Shaping a minibinder against an RNA pseudouridylate synthase

Our target is an RNA pseudouridylate synthase from Brevibacterium, possibly just one domain of it: MLPGQMCDSLGTPVHWDDPVIPGGFYFFHRPVPAEERIPFEVSIVWEDDDLLVVDKPHFLANTPNGRFVRESVVTRLRVDRGEPDLVAIHRLDRITAGLLILSRRPETRGRYQRLFQDRQVTKTYRALASSPPYDLDFPLTRRSRLHKPPGGRQVLEVPGEANAISRIDHLGEVAGRVGVSEYRLEPLTGKTHQLRVHMNALGLPLLGDPVYPRDLSPDPYDFSTALQLLAATIDFTDPLDGRLRRFATGLALDGSADDDGGRGTSPMPGPGPTLTSSPGTADDPGSAGAETPGVPQT

Our starting binder is a helical protein of 84 residues: MEELLKELRELLSEVLEEDNVNVIMKRFEKAYKEGNKEELAALLEFFLYNREMAFAQSEDPEEKEKYKKVIKIFKKLIKELEKE

Predicted starting complex, target first:
């Protein structure tokens, strides 16, 4: 019996977070309760036999948690694609949009999970915040110790040896938005809320952040303001075949340099991103550099 | 049973937001009060599975150690329930 699976009425393992498996019976004896739909779509960026790369919208959790079980990326995709083995191999904050990679096959999953755990993946983010004061030089590296108090929403910088490192670069002011700038962020570590905390610590809290600088105690069903943080690119060497994989989000921040007149990440429900690479091809999508985050280079 | 559930709540608060902890614990408490052993077992196994996935997805060694403690308590709860 495979780990982490529940059984159907015949003793065959099933997953709890598979709300409907064609021809199956739920072992937990109750259907998962209906949840209000999170009104944003998941879009496919790229896929092969082992991986599924998607653009996660704001407000949609990666995997089931306490409040969101049916309304998570993994659950939606498992149902929509009939793929009960899908799992995410890394995570984004629920309110962060952008690239999320899922493993399709248990046989290869561990190899991909190890890439993230061993920091063999390069990730870039794009973000909006106030324009910086003139005396702050970019690019810069923020190093600090991050700690999340139990039960709290805010992660804090505290004294001690750094466990979080972010490279932060200023890309320029957003055209038509006085005092608002776009930033490129490169986390070198994977602490919860790291980029949000580090930008806040510079006096540049991300636009739309309901927790930094002040915890506004956001209602999880209040979609009126989207966090302006976007997981824009993911790069790694594929452990199975040695190919360089480069993925770029099809999403854009509201009025950013990459939003050339399309719909932004405004608080209203946005369309799914336009696919910028062919789903299911064996070719490397976006093999060119990350010169234009949000649009894969071919 | 009750003492393990209290310990579980405390450990979950170290790795999850309060809203999620409250939802999870209310579902356990409801099934426990109703005497629905099968429902409680299914819920415990489901959230154990989700915490194991969160452990695997974490890029934070300190968080992974906290998840190990959470996973251990879930396993203790499941074993305790099987004795009934």
């Amino acid at each position: 019996m495979l780990p982490g699976q529940m059984c159907d009425s015949l003793g065959t393992p099933v997953h709890w977070d598979d709300p409907v498996i064609p021809g199956g019976f739920y072992f937990f004896h109750r259907p998962v309760p209906a949840e209000e739909r999170i009104p944003f779509e998941v879009s496919i960026v790229w896929e092969d036999d082992d991986l599924l790369v998607v653009d996660k919208p704001h407000f949609l959790a990666n995997t089931p948690n306490g409040r969101f079980v049916r309304e998570s990326v993994v659950t939606r995709l498992r149902v929509d694609r009939g793929e009960p083995d899908l799992v995410a191999i890394h995570r984004l904050d629920r309110i962060t949009a952008g690239l999320l990679i899922l493993s399709r096959r248990p046989e290869t999953r561990g190899r991909y999970q190890r890439l993230f755990q061993d920091r063999q993946v390069t990730k870039t983010y794009r973000a909006l915040a106030s324009s910086p004061p003139y005396d702050l030089d970019f690019p810069l590296t923020r190093r600090s110790r991050l700690h999340k108090p139990p039960g709290g929403r805010q992660v804090l910088e505290v004294p001690g040896e750094a466990n979080a490192i972010s490279r932060i670069d200023h890309l320029g002011e957003v055209a038509g938005r006085v005092g608002v700038s776009e930033y490129r962020l490169e986390p070198l570590t994977g602490k919860t809320h790291q980029l949000r905390v580090h930008m806040n610590a510079l006096g540049l809290p991300l636009l739309g952040d309901p927790v930094y600088p002040r915890d506004l105690s956001p209602d999880p069903y209040d979609f009126s303001t989207a966090l302006q943080l976007l997981a824009a690119t993911i790069d790694f060497t594929d452990p199975l075949d040695g190919r360089l994989r480069r993925f770029a989000t099809g999403l854009a921040l509201d009025g950013s340099a990459d939003d050339d007149g399309g719909r932004g990440t405004s608080p209203m429900p946005g369309p799914g991103p336009t696919l910028t690479s062919s789903p299911g091809t064996a070719d490397d999508p976006g093999s060119a550099g990350a010169e234009t985050p949000g649009v894969p280079q071919t | 049973m009750e003492e393990l559930l209290k310990e579980l709540r405390e450990l979950l608060s170290e790795v999850l937001e309060e809203d999620n902890v409250n939802v999870i614990m209310k579902r356990f408490e409801k099934a426990y009060k109703e005497g629905n052993k099968e429902e409680l077992a299914a819920l415990l196994e489901f959230f154990l599975y989700n915490r194991e996935m969160a452990f695997a997805q974490s890029e934070d060694p300190e968080e992974k150690e906290k998840y190990k403690k959470v996973i251990k308590i879930f396993k203790k709860l499941i074993k305790e329930l099987e004795k009934e």

Every structure and binding outcome you will meet here is a computer prediction, with nothing measured at the bench.

Let's look at the site. The binder's second and third helices lie against the target's loop from P64 to V69, and the third continues past target V87 to H90. The binder's first helix meets target K148, P150 and G151. Acidic binder residues around the start of the fourth helix face target R91, K123, R145 and K191. We compare each mutant with the current lead, the best design so far.

We begin with F46Y, which may render the binder less potent than the starting design. In the third helix, F46 rests on target P64 and V69. Tyrosine leaves both for target F27, the binder shifts, and several other contacts with that loop go. A hydroxyl may be awkward on this nonpolar patch.

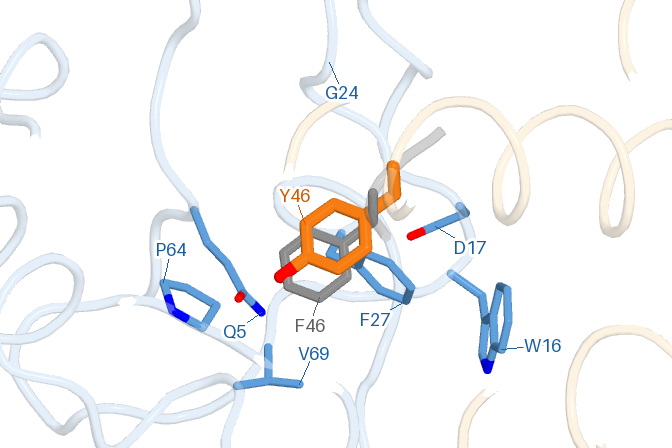
F46Y with target F27, P64 and V69, showing the old side chain in gray, the new one in orange and the target in blue. In every panel, a dashed line is a polar contact in that particular model; some don't hold up in repeat predictions, and the text doesn't count them.

With F55Y, predicted binding is on par with that of the current lead. This position is also in the third helix, but neither ring makes lasting contact with the target, so the hydroxyl presumably has little to disturb.

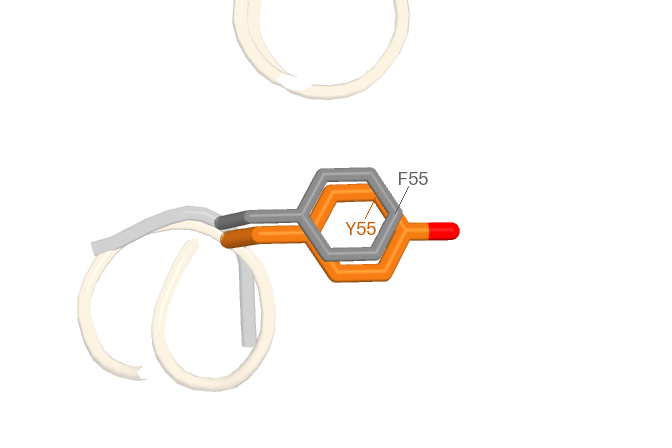
F55Y, with no target residue near enough to be drawn.

Now take R27E, A42G, F47Y and E63K together. The predicted interaction suffers badly. No reliable bound arrangement emerges, so we can only consider the old contacts. Binder R27 grazed target P33 and V69, A42 touched target F28, F47 touched target G66, and E63 paired with target R91. Lysine could repel that arginine, and glycine could loosen the third helix, but we cannot single out a cause.

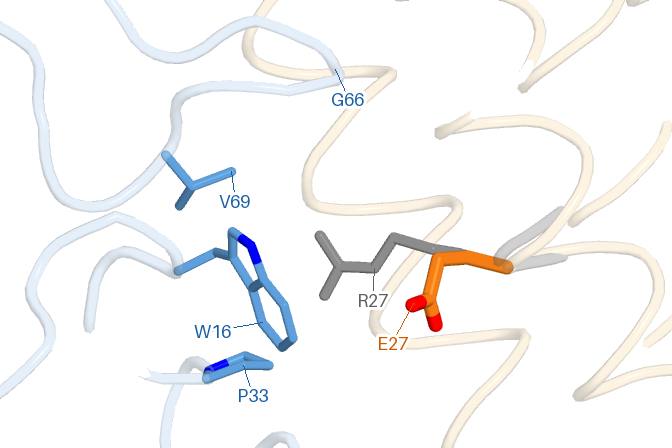
R27E, with the mutant laid onto the earlier pose, beside target W16, P33, G66 and V69.

Combining R27E, F46I, N50E and E62Q may render the binder far less potent than the current lead. In a shifted pose, binder E27 and E50 both pair with target R30, and I46 moves there from target P64 and V69. Binder E62 had salt bridges to target R145 and K191, whereas glutamine keeps just a hydrogen bond to K191. The new charge pairs apparently fail to repay what is lost.

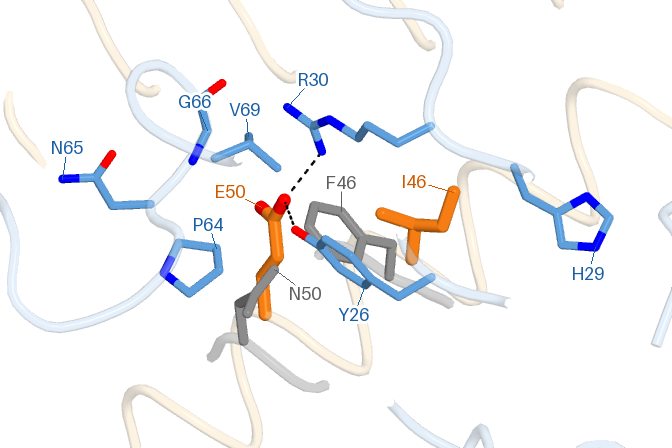
N50E and F46I with target R30, P64, G66 and V69.

After Q57M, binding is expected to match that of the current lead. Late in the third helix, Q57 hydrogen bonds to the backbone of target A88 and lies against A88, I89 and H90. Methionine gives up the bond but also reaches target T63 and R91. Broader packing for a lost polar contact looks like an even trade.

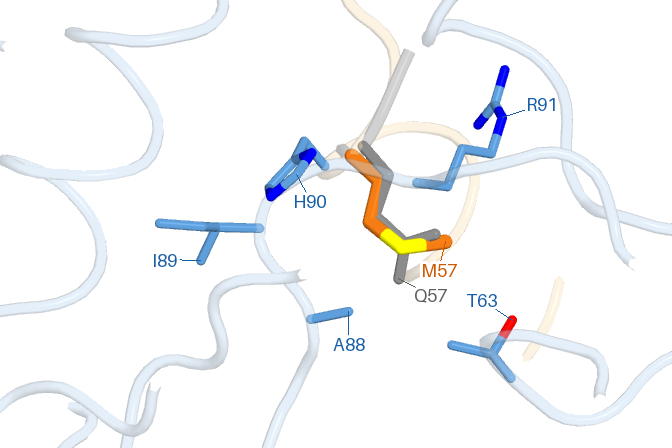
Q57M with target T63, A88, I89, H90 and R91.

With E59K, the modelled interaction suffers severely. In the loop before the fourth helix, E59 lies against target F116 and forms a salt bridge with target K123. The lysine mutant has no dependable placement on the target. The likely reason is that we have turned attraction into repulsion, beside an already positive surface.

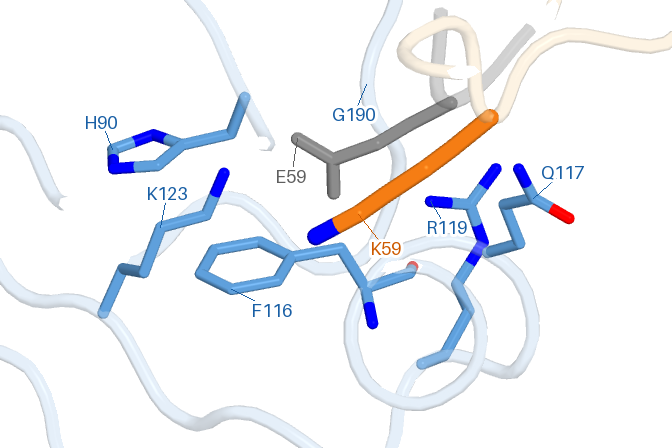
E59K, with the mutant laid onto the earlier pose, beside target F116, R119 and K123.

Next come S13L, R27Q, E45R and Q57M, which together may render the binder more potent than the current lead. Binder L13 keeps serine's backbone hydrogen bonds to target K148 and G151, and extends its packing from P150 to G151. Binder Q27 has no lasting contact, while R45 reaches target W16, where glutamate held nothing. Binder M57 covers target T63, A88, H90 and R91. As the pose adjusts, binder E17 pairs with target R153, E18 bonds to the backbone of target G151, and F47 leaves target G66. Q57M alone made little difference, and we cannot apportion the credit. All four replacements go forward in the new lead.

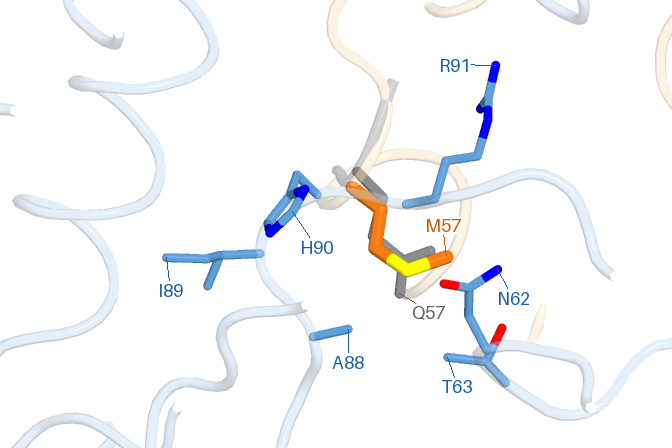
Q57M with target T63, A88, H90 and R91.

After F47W, predicted binding is better than that of the current lead. The phenylalanine, in the third helix, no longer had a steady partner. Tryptophan spreads across target P64, N65, G66 and V69, although binder M57 loses touch with target R91. Glycine leaves the loop's backbone exposed, which plausibly suits a broad, flat ring. We carry W47 forward.

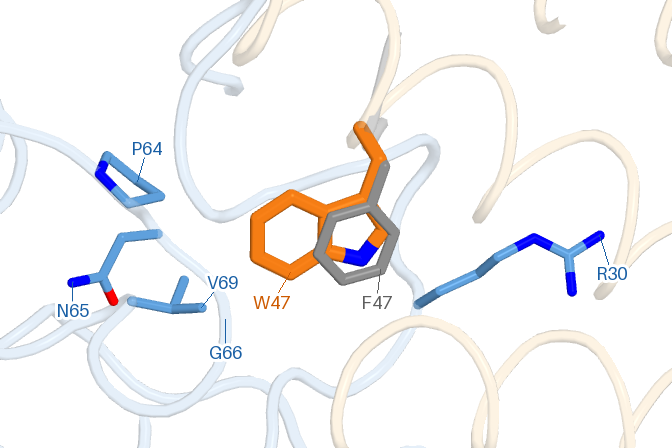
F47W with target P64, N65, G66 and V69.

With K64S, the computed interaction is essentially unaffected. This lysine in the fourth helix only brushes target Q117, and serine makes no lasting contact. The pose moves and binder M57 regains target R91, without evident benefit.

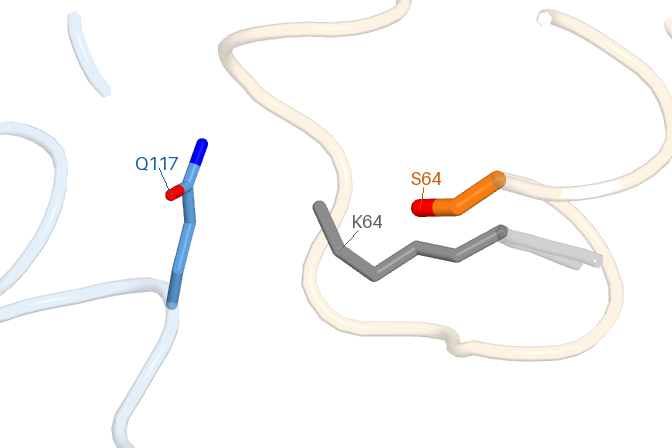
K64S with target Q117.

The combination L13Q, E14M, N20F and F46V may render the binder much less potent than the current lead. Binder Q13 loses the backbone bond to target K148, while position 14 stays marginal. Binder F20 lacks asparagine's hydrogen bond to the backbone of target R67. Binder V46 keeps target F27 but loses P64 and V69, and W47 also slips off target P64. A weakened hold on this loop is a plausible explanation, shared among several replacements.

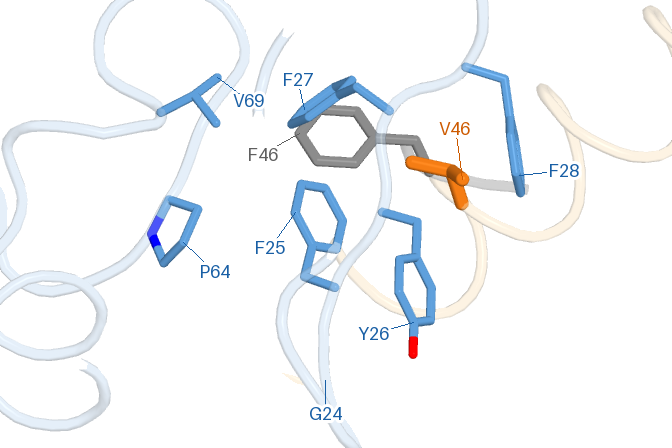
F46V with target F27, P64 and V69.

Predicted binding after A56Q is level with that of the current lead. This third-helix residue bonds to target Q117 through its backbone, so the bond survives. Glutamine adds packing against target Q113, which seems to count for little.

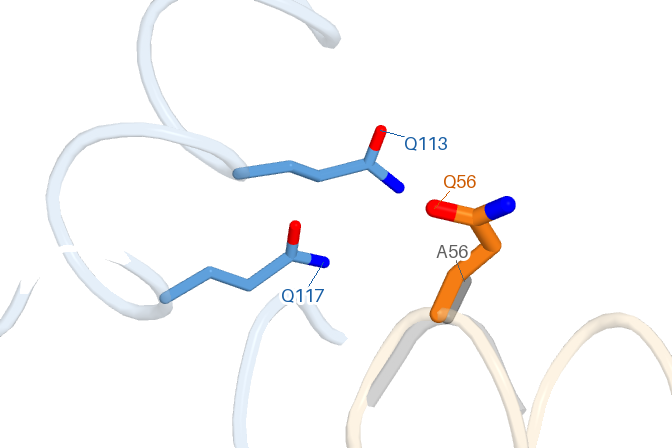
A56Q with target Q113 and Q117.

With E18M, the modelled interaction is largely unchanged, though the pose shifts. At the start of the second helix, both residues lie against target G151 and bond to it backbone to backbone. The charge appears dispensable here.

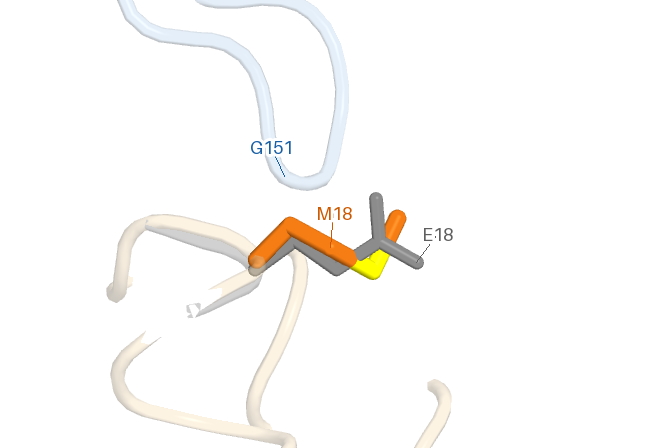
E18M with target G151.

Together, N20D, Y49V, M53A and A56G may leave the binder about as potent as the current lead. Binder D20 keeps its bond to the backbone of target R67 and adds a salt bridge to that residue, as does binder E17. Meanwhile, Y49V gives up target G23 and R78, and M53A gives up target V87. Binder G56 still bonds to target Q117. Gains may offset losses, or those third-helix contacts may simply be modest.

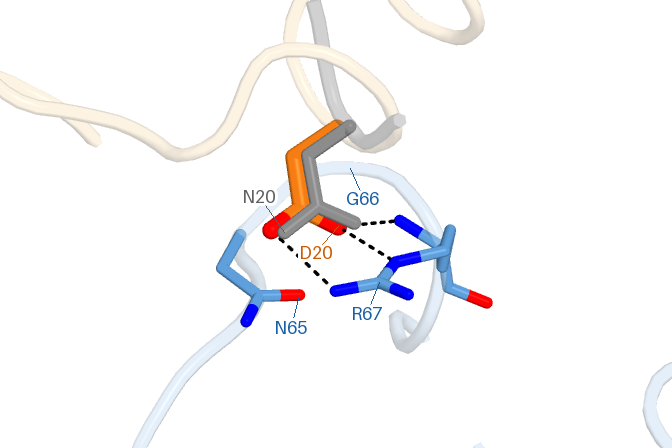
N20D with target N65, G66 and R67.

After N20Q, A42D, R51W and E62L, binding is predicted to be worse than that of the current lead. The longer Q20 bonds to the backbone of target N65 instead of R67, and binder position 42 remains peripheral. R51W removes a hydrogen bond to the backbone of target P64. E62L removes the salt bridges to target R145 and K191 and a hydrogen bond to target N163. Any of these polar losses could contribute.

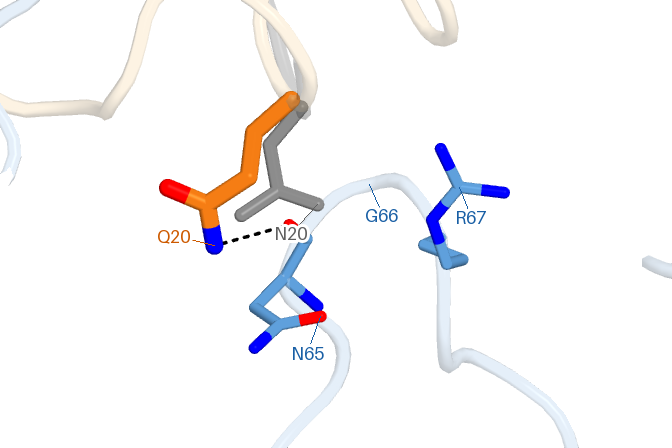
N20Q with target N65, G66 and R67.

With L13Q, E39Q, S58E and E62Q, the predicted interaction suffers. Binder Q13 retains only its backbone bond to target G151. Neutralizing binder E39 breaks its salt bridge to target R30, and neutralizing E62 breaks those to target R145 and K191. The new E58 pairs with target R91, but binder E63 loses that same partner. The added acid thus seems only to take over an existing role.

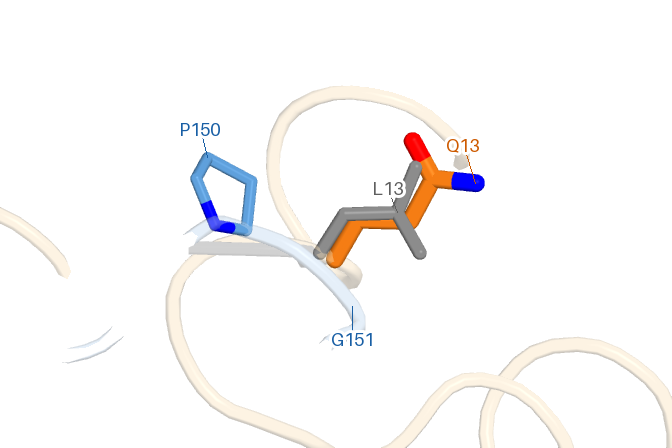
L13Q with target P150 and G151.

W47Y may render the binder less potent than the current lead. Where tryptophan covered target P64, N65, G66 and V69, tyrosine merely skims G66 and V69, and binder N20 also loses target G66. As phenylalanine also did less well here, the larger ring system is probably what matters.

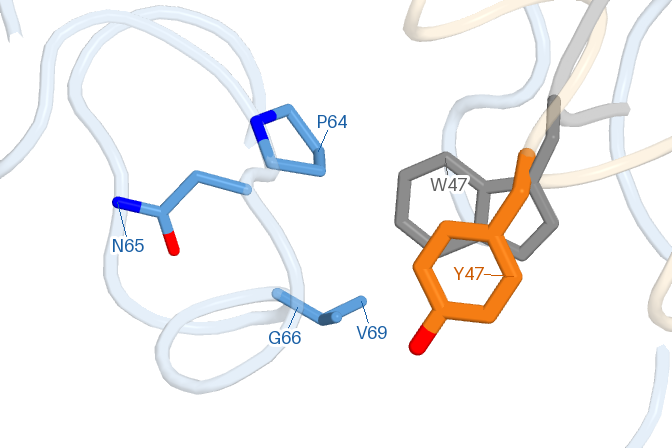
W47Y with target P64, N65, G66 and V69.

After E18S, expected binding is comparable to that of the current lead. Serine keeps the packing and backbone bond with target G151. Glutamate, methionine and serine all serve, suggesting that the main chain does the work.

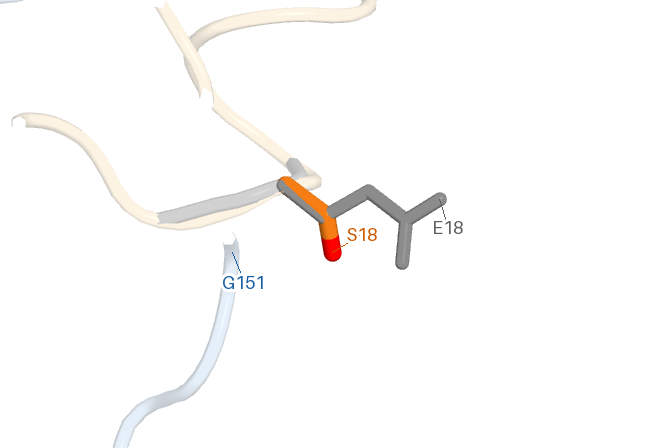
E18S, with the old binder laid onto the new pose, beside target G151.

That leaves our best design, which carries S13L, R27Q, E45R, F47W and Q57M. It has a confidently modelled interface and is predicted to bind better than the starting design: MEELLKELRELLLEVLEEDNVNVIMKQFEKAYKEGNKEELAALLRFWLYNREMAFAMSEDPEEKEKYKKVIKIFKKLIKELEKE

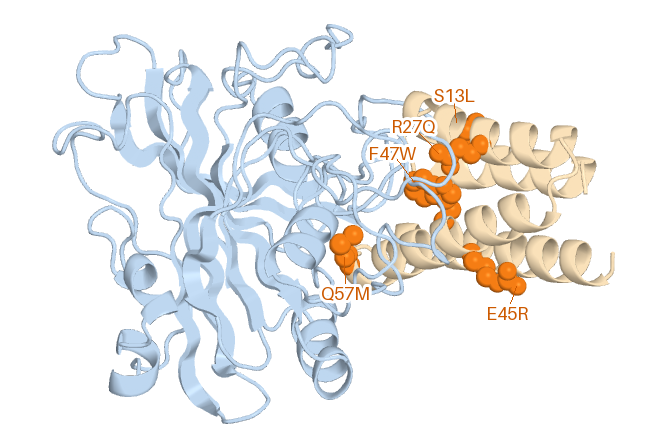
The whole final complex, with the target in pale blue, the binder in pale orange and side chains that differ from the start as orange spheres.

So what does this target want? On its loop from P64 to V69, the predictions favor phenylalanine at binder position 46 and tryptophan at 47, with tyrosine worse at either. Nearby, binder position 20 seems suited to asparagine or aspartate, short polar residues that reach the backbone of target R67, though this evidence comes from combined replacements.

Along the target's basic surface, the predictions favor acids. The clearest case is binder E59 opposite target K123, where lysine is to be avoided. Binder E62, facing target R145 and K191, also looks worth keeping, since every mutant lacking it fares worse, always with other changes present. The evidence is thinner for binder E39 and E63, opposite target R30 and R91.

Binder L13 fits against target P150 and G151, though its contribution is never isolated, and position 57 accepts glutamine or methionine. Binder positions 18, 55, 56 and 64 tolerate the replacements tried. Above all, the predictions favor keeping the aromatic cover on the loop and the established salt bridges, and avoiding trades that give these up for new contacts elsewhere.